The target is the endoribonuclease YoeB from Selenomonas, shown as a chain that may be one domain of the protein. YoeB is the toxin of a bacterial toxin-antitoxin pair and cleaves messenger RNA. The binder is a nanobody of 117 residues. Both the structures and the rankings below are computed by a model that scores predicted interfaces; nothing here is measured in the laboratory.

Target sequence: MKVDNIVFTPESKSDLEYWRSIQAWKTMDRIKALIQDTVQNGYGGIGKPEPLKEKRFQGSWSKRINKEHRLIFRIRNNTLEIVSCRTHYGR

Starting nanobody sequence: QVQLVESGGGLVQAGDSLRLSCAASGRTSSLNAMGWFRQAPGKERERVASIFGFGLITDYADSVKGRFTISRDNAKRTLYLQMNTLKPEDTAVYYCAAKESKEYDYWGQGTQVTVSS

Backbone model:
């Protein structure tokens, strides 16, 4: 699998702005590392990748950012779509 | 629509530095990525550097890693390529490009960079 494009959904853009607004630089660095690893390794690699089973996440996987937050993504047509990078049900 | 205009190209000597700029106008809030491409005479256009996620992710062709730096100023809607330690093989027309989704659909006119030995 070769990823040649990265797309951020409106939710994931908002998540990045949140992390930036609170200056969570370690979290931002981890998100960057997970995305770079996913470009290379797809659904494998670091972050304990797991498929999401819920219908609303059809075709999506998660990788662990930290104990509270996960990167949710999917790969379609050589495009890595970043769906979310902040878990919204509390911390 | 998005419009892209490059500037900063020129003739320099090997070892010199040069900074390219790309002014973006129009509906730039919809862009997911921007990048620099180059095409030398007789060669296919190749990707030089890409920037995603409001600057979170950058990526470089192996031939320029460590020498070139892509960056953007979101307030000025300007993309930059800082090119250090230039070599004759960097001689090319450099293009700024942008995409809203998968394909780079917006392209500048190109700016010539010529590096003499």
């Amino acid at each position: 699998m070769k990823v040649d494009n990265i797309v951020f959904t409106p939710e994931s853009k908002s998540d990045l702005e949140y992390w930036r607004s609170i200056q969570a630089w370690k979290t931002m660095d981890r998100i960057k590392a997970l995305i770079q690893d996913t470009v290379q390794n797809g659904y494998g690699g670091i972050g304990k990748p797991e498929p999401l089973k819920e219908k609303r996440f059809q075709g999506s996987w998660s990788k662990r950012i930290n104990k509270e937050h996960r990167l949710i993504f999917r790969i379609r047509n050589n495009t890595l779509e970043i769906v979310s990078c902040r878990t919204h049900y509390g911390r | 629509q998005v419009q892209l205009v490059e500037s900063g190209g020129g003739l320099v000597q090997a070892g010199d530095s040069l900074r390219l700029s790309c002014a973006a106008s129009g509906r730039t809030s919809s862009l997911n990525a921007m990048g620099w491409f180059r095409q030398a005479p007789g060669k296919e256009r190749e990707r030089v550097a890409s920037i995603f996620g409001f600057g979170l992710i950058t990526d470089y062709a192996d031939s320029v890693k460590g020498r070139f730096t892509i960056s953007r100023d979101n307030a000025k809607r300007t993309l930059y390529l800082q090119m250090n330690t230039l070599k004759p093989e960097d001689t090319a027309v450099y293009y700024c490009a942008a995409k809203e989704s998968k394909e780079y659909d917006y392209w500048g006119q190109g700016t010539q960079v010529t590096v003499s030995s």

Residues are numbered sequentially along each chain, so the nanobody numbers do not follow an antibody scheme. The target site combines strand residues Asn5 to Phe8, Thr79 and Glu81 with a helical face that includes Lys13, Leu16, Met28, Ile31, Lys32 and Ile35. It is largely greasy, with lysines around it and exposed strand backbone.

In the starting model, binder Asn32 in CDR1 packs against target Val7 and its side chain hydrogen-bonds to the backbone of Phe8. In CDR2, Phe52 lies on Ile6, Phe54 on Lys13, Leu56 on Leu16 and Lys32, and Ile57 on Ile6, Lys32 and Ile35. In CDR3, Lys99 and the backbone of Ser101 hydrogen-bond to Asn5, while the side chain of Lys102 reaches the backbone of Asn77. Each mutant below is compared with the running best, which is replaced only when a mutant ranks higher.

Mutant 1: Phe52Val/Leu56Asp

Both changes fall in CDR2 of the starting design. Phe52 covers target Ile6, and Leu56 sits against Leu16 and Lys32. The pair replaces an aromatic ring with a small aliphatic group and a greasy side chain with an acid. Predicted affinity falls, and the starting design remains the running best. Neither new side chain is placed reliably in the model. A likely reason is the loss of greasy surface, though the pair cannot show which change costs more.

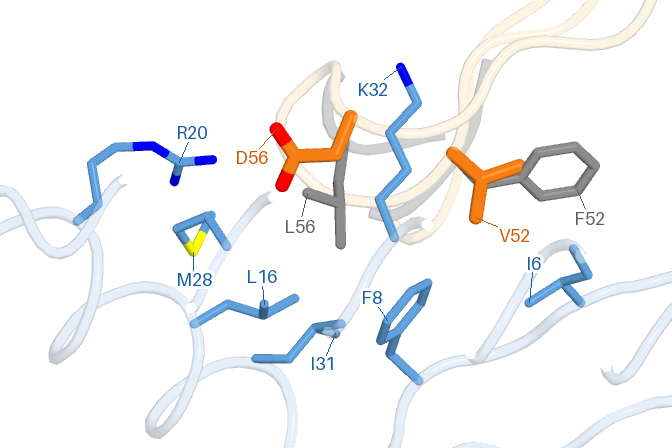
Phe52Val/Leu56Asp, with the old side chains in gray, the new ones in orange and target residues including Ile6, Leu16 and Lys32 in blue. In every panel, a dashed line is a polar contact in that particular model; only those that persist from model to model count as bonds in the text.

Mutant 2: Ile57Trp

Ile57, near the end of CDR2, packs against target Ile6, Lys32 and Ile35. Tryptophan keeps the greasy character but is much larger. The mutant ranks lower than the running best, so isoleucine stays. The model gives no dependable position for Trp57; perhaps the space that suits isoleucine is too small for it.

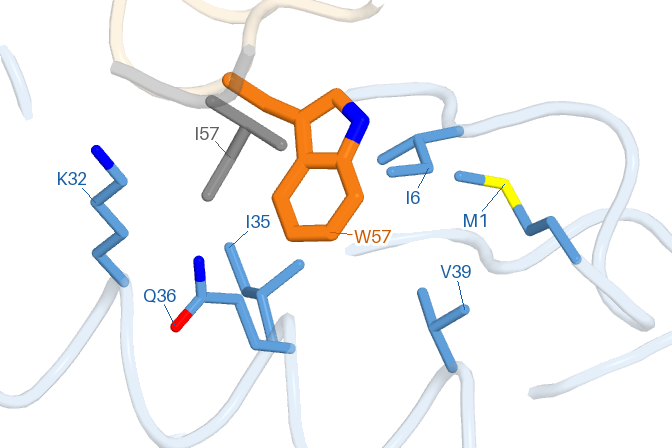
Close-up of Ile57Trp with target residues Ile6, Lys32 and Ile35.

Mutant 3: Asn32Arg

Asn32 in CDR1 touches target Val7 and hydrogen-bonds through its side chain to the backbone of Phe8. Arginine is longer and carries a positive charge. Predicted affinity falls sharply, and Asn32 is retained. The arginine has no well-defined placement, and its size and charge probably suit this spot poorly.

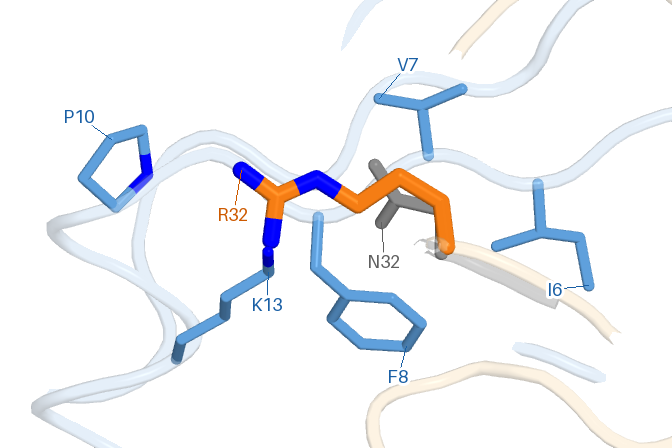
Asn32Arg laid onto the earlier design's pose, with target residues Val7, Phe8 and Lys13.

Mutant 4: Phe52Tyr/Gly53Leu

These neighbouring CDR2 changes add a hydroxyl to the ring on target Ile6 and a greasy side chain at Gly53, which has only slight contact with Phe8, Leu16 and Arg20. This mutant ranks much higher and becomes the running best, so both changes carry forward. Tyr52 now packs on Ile6 and Phe8, and its side chain hydrogen-bonds to the backbone of Ile6. Leu53 packs on Phe8 and Lys13. Nearby, Phe54 exchanges Lys13 for Arg20 and Met28, while Leu56 gains Phe8 and loses Lys32. The gain plausibly reflects added greasy contact together with the new hydrogen bond, but the two changes are not separated.

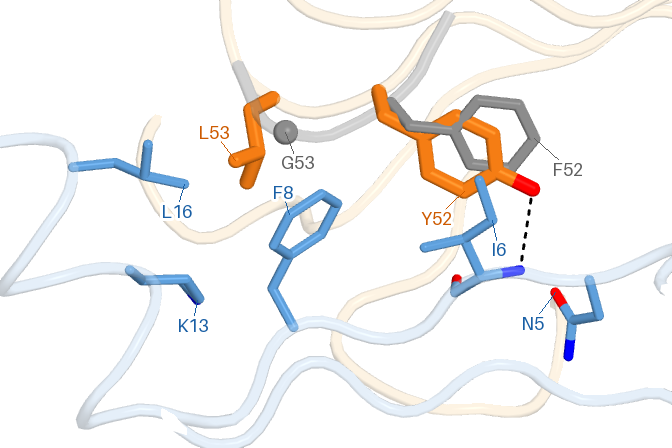
Close-up of Phe52Tyr/Gly53Leu with target residues Ile6, Phe8, Lys13 and Leu16.

Mutant 5: Ser101His

In the running best, Ser101 of CDR3 has only a light contact with target Val7. Histidine brings a larger, ring-shaped side chain to the same place. Predicted affinity drops by a large margin, and serine remains. His101 still makes little contact with Val7, and Leu56, over in CDR2, loses its packing on Phe8. The added bulk may disturb the fit without earning contact of its own.

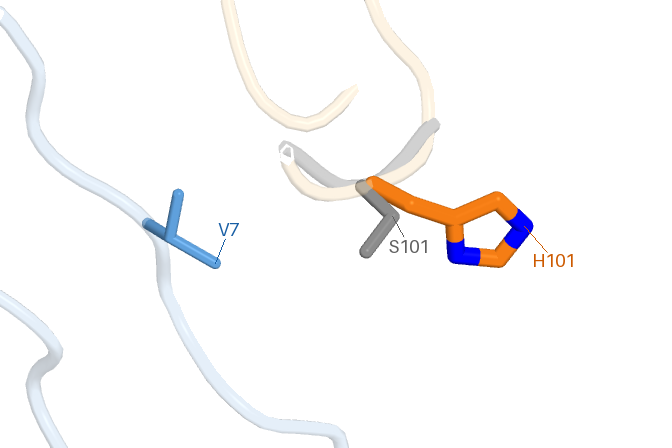
Close-up of Ser101His with target residue Val7.

Mutant 6: Asn32Asp/Ser101Gly

Asn32 now both packs on target Phe8 and hydrogen-bonds to its backbone, while Ser101 lightly meets Val7. Aspartate is close to asparagine in size but negatively charged; glycine removes the serine side chain altogether. The mutant ranks far below the running best, and neither change is kept. Both positions lose a trustworthy placement. The charge at position 32 may be unwelcome, but the paired glycine leaves that unproven.

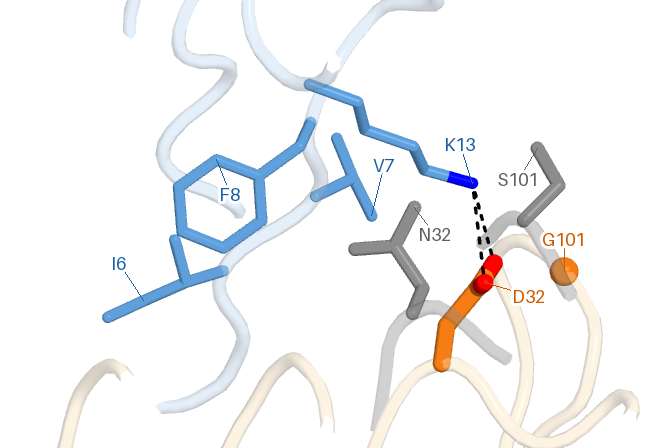
Close-up of Asn32Asp/Ser101Gly with target residues Val7, Phe8 and Lys13.

Mutant 7: Lys102Tyr

Lys102 in CDR3 packs on target Val7 and Thr79, and its backbone hydrogen-bonds to Asn5. Tyrosine exchanges a flexible charged chain for an aromatic ring with a hydroxyl. Predicted affinity rises, and Tyr102 joins the running best. The earlier contacts all persist, and the new side chain adds a hydrogen bond to Glu81, the likeliest source of the gain.

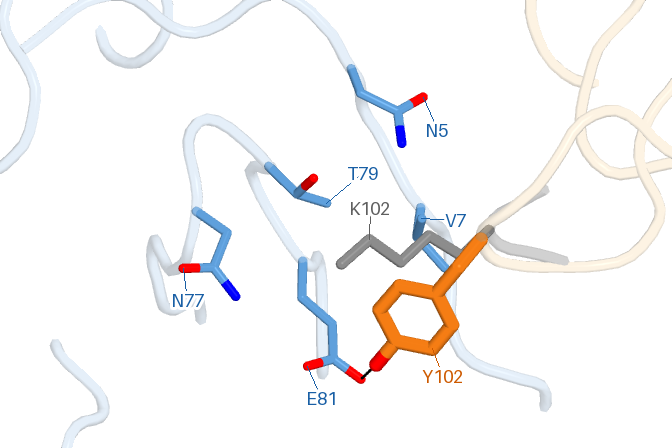
Close-up of Lys102Tyr with target residues Asn5, Val7, Thr79 and Glu81.

Mutant 8: Tyr52Trp/Leu56Phe

Tyr52 hydrogen-bonds to the backbone of target Ile6 and packs on Ile6 and Phe8; Leu56 packs on Phe8 and Leu16. Both changes enlarge the aromatic surface of CDR2. The mutant ranks much lower, so Tyr52 and Leu56 stay. Trp52 nevertheless keeps the listed contacts of Tyr52, and Phe56 extends to Met28, Ile31 and Lys32, with a backbone hydrogen bond to Lys32. Elsewhere, Phe54 loses Met28, Ile57 loses Lys32, and the salt bridge between binder Asp62 and target Lys2 disappears. These losses may outweigh the local gains, but the pair does not reveal which change causes them.

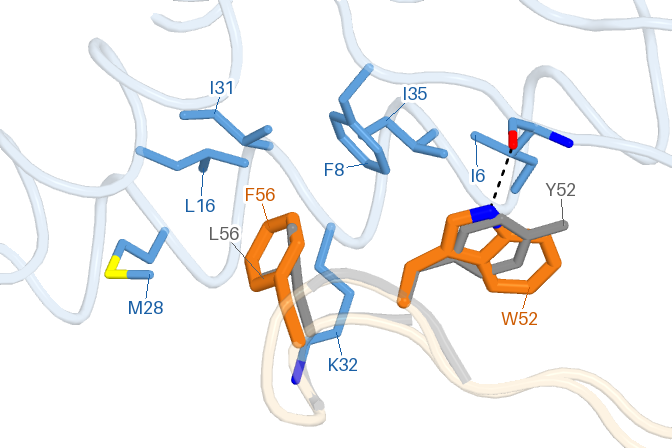
Close-up of Tyr52Trp/Leu56Phe with target residues Ile6, Phe8, Met28, Ile31 and Lys32.

Mutant 9: Asn32Val

Asn32 again offers its side-chain hydrogen bond to the backbone of target Phe8, along with packing on that residue. Valine is compact and greasy, with no polar group in its side chain. Predicted affinity falls steeply, leaving Asn32 in the running best. Val32 has no settled position in the model. Its side chain cannot replace the hydrogen bond, which probably accounts for much of the loss.

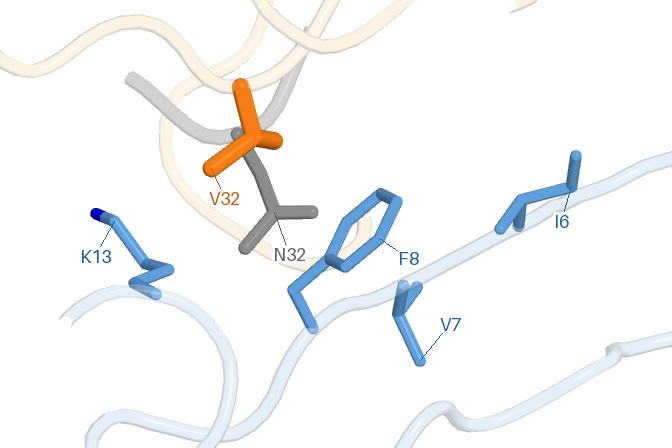
Close-up of Asn32Val with target residues Ile6, Val7 and Phe8.

Mutant 10: Ser101His

This change is tried once more, now beside Tyr102 instead of Lys102. Ser101 still has only slight contact with target Val7. The mutant ranks lower, though by less than in the earlier background, and Ser101 remains. His101 touches Val7 just as lightly, and no other listed contact changes, so the contacts do not explain the result.

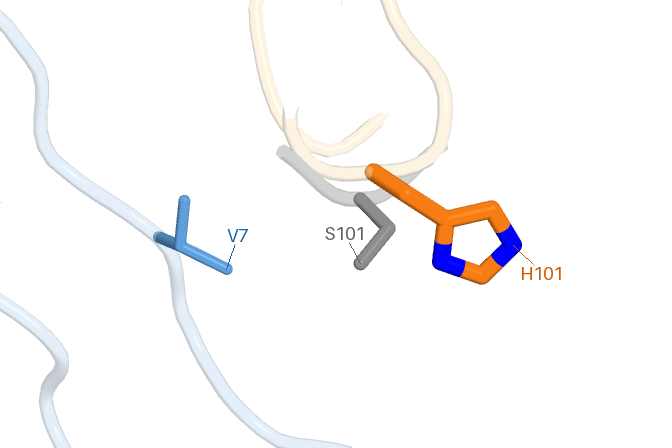
Close-up of Ser101His beside Tyr102, with target residue Val7.

Mutant 11: Leu31Asp/Tyr102Asn

Leu31 in CDR1 lies at the edge of target Lys13. Tyr102 packs on Val7 and Thr79, bonds to Glu81 through its side chain and meets Asn5 through its backbone. The pair introduces an acid in CDR1 and a small amide in CDR3. Predicted affinity falls by a wide margin, and the running best is unchanged. The whole pose shifts. Asn102 keeps Asn5 and Val7 but loses Thr79 and Glu81, and Asp31 finds no stable partner. Ser30 loses its bond to Lys13, and Asn32 loses Phe8. New packing by Arg47 on Asp4, Leu56 on Met28 and Ile57 on Phe8 evidently does not compensate. The smaller side chain at 102 may contribute, but the effects of the two changes are entangled.

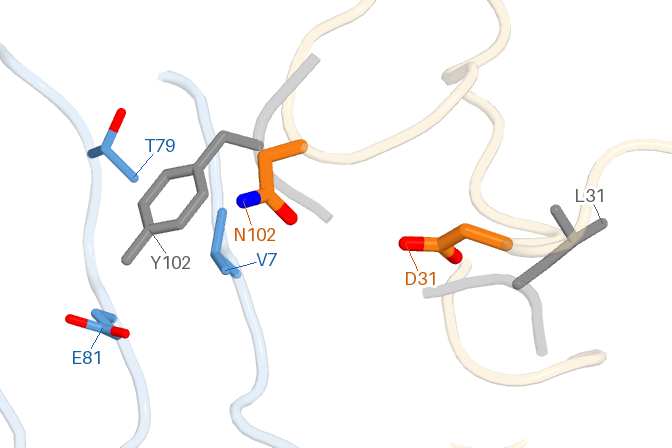
Close-up of Leu31Asp/Tyr102Asn with target residues Val7, Thr79 and Glu81.

Mutant 12: Tyr52Gln

Tyr52 combines packing on target Ile6 and Phe8 with a side-chain hydrogen bond to the Ile6 backbone. Glutamine can form hydrogen bonds but has no aromatic ring. The mutant ranks far lower, and tyrosine is retained. Gln52 is not placed with confidence, which suggests that polarity without the ring is insufficient here.

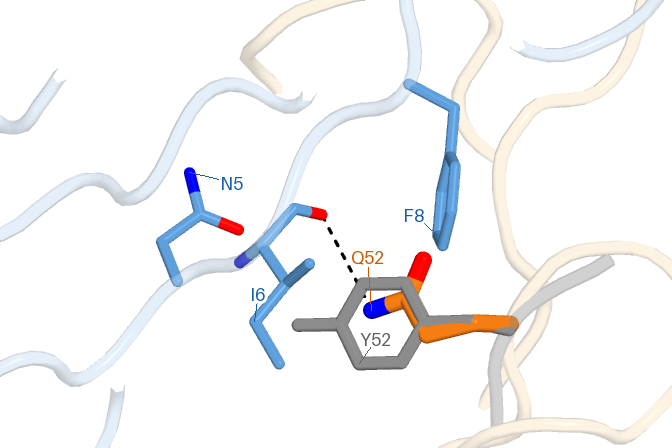
Close-up of Tyr52Gln with target residues Asn5, Ile6 and Phe8.

Mutant 13: Ser30Thr

Ser30 in CDR1 hydrogen-bonds through its backbone to target Lys13. Threonine adds one methyl group and keeps the hydroxyl. Predicted affinity holds level, and the running best keeps serine. Thr30 makes the same backbone bond, which fits a contact that depends little on the side chain.

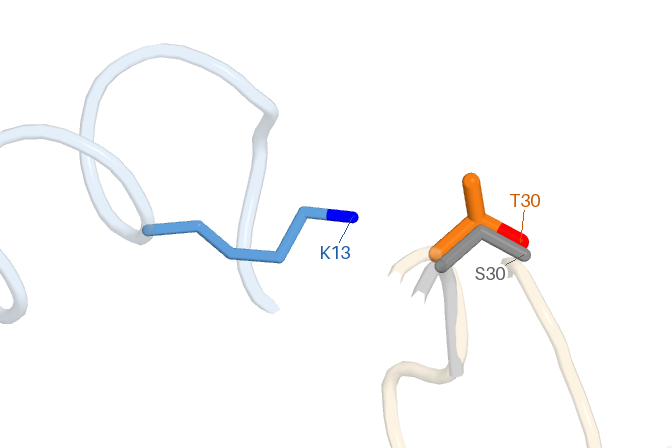
Close-up of Ser30Thr with target residue Lys13.

Mutant 14: Tyr52Ile/Leu53Ile

Tyr52 covers target Ile6 and Phe8 and bonds to the Ile6 backbone, while Leu53 packs on Phe8 and Lys13. Isoleucine at both sites stays greasy but removes the ring and hydroxyl at 52 and changes the branching at 53. Predicted affinity falls heavily, so neither change is adopted. Neither isoleucine has a reliable placement. Loss of the tyrosine ring and its hydrogen bond is a plausible cause, with the share due to position 53 unknown.

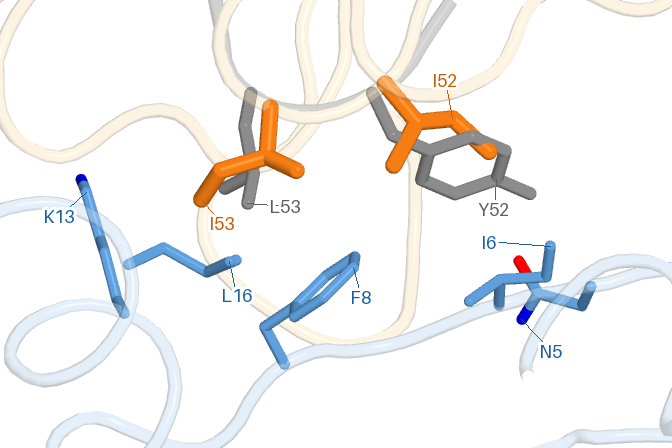
Close-up of Tyr52Ile/Leu53Ile with target residues Ile6, Phe8 and Lys13.

Mutant 15: Asn32Trp

Asn32 packs on target Phe8 and hydrogen-bonds to its backbone. Tryptophan replaces the small amide with a large aromatic group. The mutant ranks far lower, and asparagine stays. Trp32 does find partners, packing on Lys13, Leu16 and Glu17, and the backbone of Glu100 gains a bond to Lys13. In exchange, Ser30 loses Lys13, Phe54 loses Met28 and Leu56 loses Phe8. The bulky ring probably displaces better-fitting contacts.

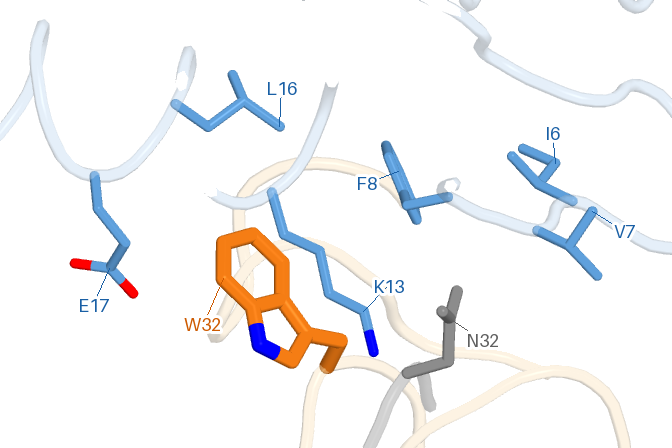
Close-up of Asn32Trp with target residues Phe8, Lys13, Leu16 and Glu17.

Mutant 16: Ser101Thr

Ser101 remains a light neighbour of target Val7. Threonine adds only a methyl group. Predicted affinity falls, and Ser101 is kept. Thr101 gains no real contact with Val7, while neighbouring Tyr102 loses its packing on Thr79. Even this small increase in size may disturb the loop.

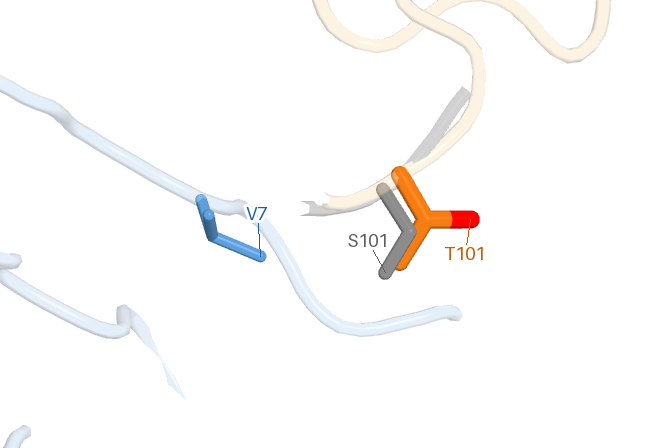
Close-up of Ser101Thr with target residue Val7.

Mutant 17: Leu31Tyr/Tyr102Phe

Leu31 skims target Lys13, and Tyr102 contacts Asn5, Val7, Thr79 and Glu81. The pair adds a hydroxylated ring in CDR1 and removes the hydroxyl, but not the ring, in CDR3. The mutant ranks much lower, and both original residues stay. Phe102 keeps Asn5 and Val7 but loses Thr79 and the Glu81 hydrogen bond, which phenylalanine's side chain cannot make. Tyr31 has no steady contact, and the Asp62 to Lys2 salt bridge is lost, so the missing hydroxyl is only part of a possible explanation.

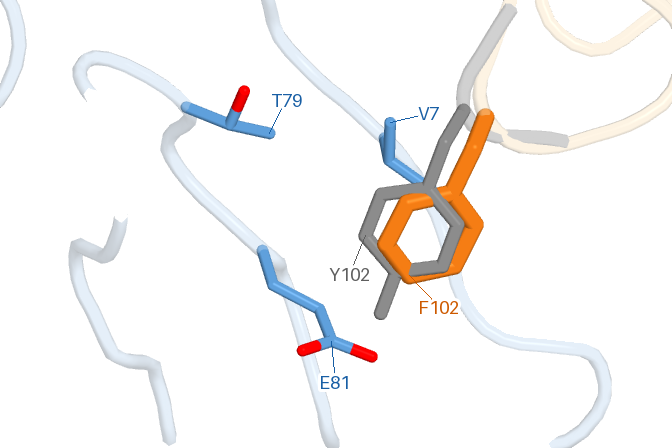
Close-up of the Tyr102Phe change in Leu31Tyr/Tyr102Phe, with target residues Val7, Thr79 and Glu81.

Mutant 18: Leu56Phe

Here Leu56, which packs on target Phe8 and Leu16, changes alone, with Tyr52 left in place. Phenylalanine brings a broader, aromatic surface. Predicted affinity rises, and Phe56 enters the running best. It keeps both contacts and adds Met28, Ile31 and Lys32, while Phe54 gives up Arg20 and Met28. The wider greasy contact probably drives the gain. Set beside the earlier pair, this result also points to Trp52 as the costly partner there.

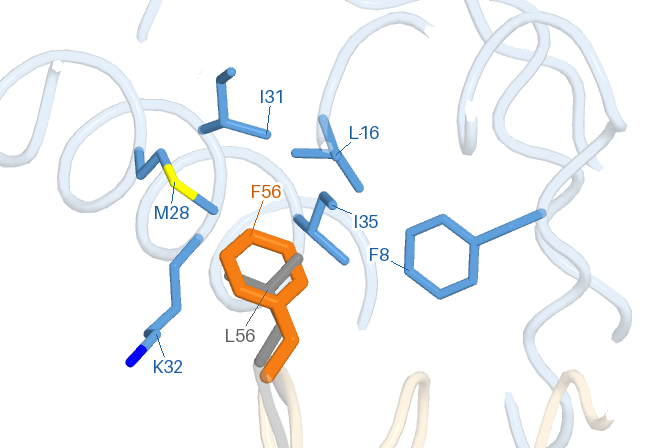
Close-up of Leu56Phe with target residues Phe8, Leu16, Met28, Ile31 and Lys32.

The final design

The overall best carries Phe52Tyr/Gly53Leu/Leu56Phe/Lys102Tyr and ranks far above the starting design in predicted affinity.

Final nanobody sequence: QVQLVESGGGLVQAGDSLRLSCAASGRTSSLNAMGWFRQAPGKERERVASIYLFGFITDYADSVKGRFTISRDNAKRTLYLQMNTLKPEDTAVYYCAAKESYEYDYWGQGTQVTVSS

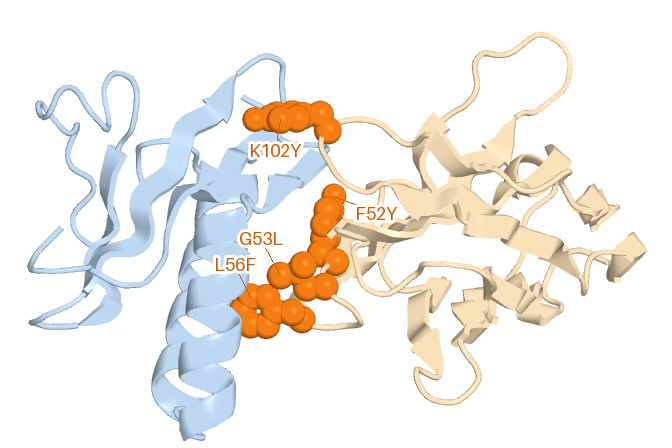
The whole final complex, with the target in pale blue, the binder in pale orange and the side chains that differ from the start as orange spheres.

What this target wants from a binder

The predictions favor a greasy, partly aromatic CDR2 with polar groups placed to meet the strand. Position 52 wants tyrosine, which covers target Ile6 and Phe8 and bonds to the Ile6 backbone. Glutamine fails alone, tryptophan appears too costly despite similar contacts, and valine and isoleucine fail only within pairs. Leucine at 53 is supported by its contacts with Phe8 and Lys13, but its own contribution is never isolated. Position 56 favors phenylalanine over leucine, spreading across the helical face; aspartate there does poorly in a pair. Position 57 favors isoleucine over tryptophan.

In CDR1, position 32 wants asparagine, a small, neutral amide that reaches the Phe8 backbone. Arginine, valine and tryptophan each rank far lower, and aspartate does so alongside another change. Position 30 tolerates serine or threonine. In CDR3, position 102 favors tyrosine over lysine, with its hydroxyl meeting Glu81; phenylalanine and asparagine fare badly, but only with changes at Leu31. Position 101 is best left as serine, since histidine and threonine both lower the ranking.

Some useful-looking contacts remain untested: Lys99 with Asn5 and the Ile6 backbone, Arg47 with the Asp4 backbone, and Asp62 with Lys2. Lys65 sits near Lys2 with like charge, a possible weakness. Overall, the predictions favor filling the greasy surface while preserving the hydrogen bonds to the strand, and they disfavor bulk at positions 32, 57 and 101.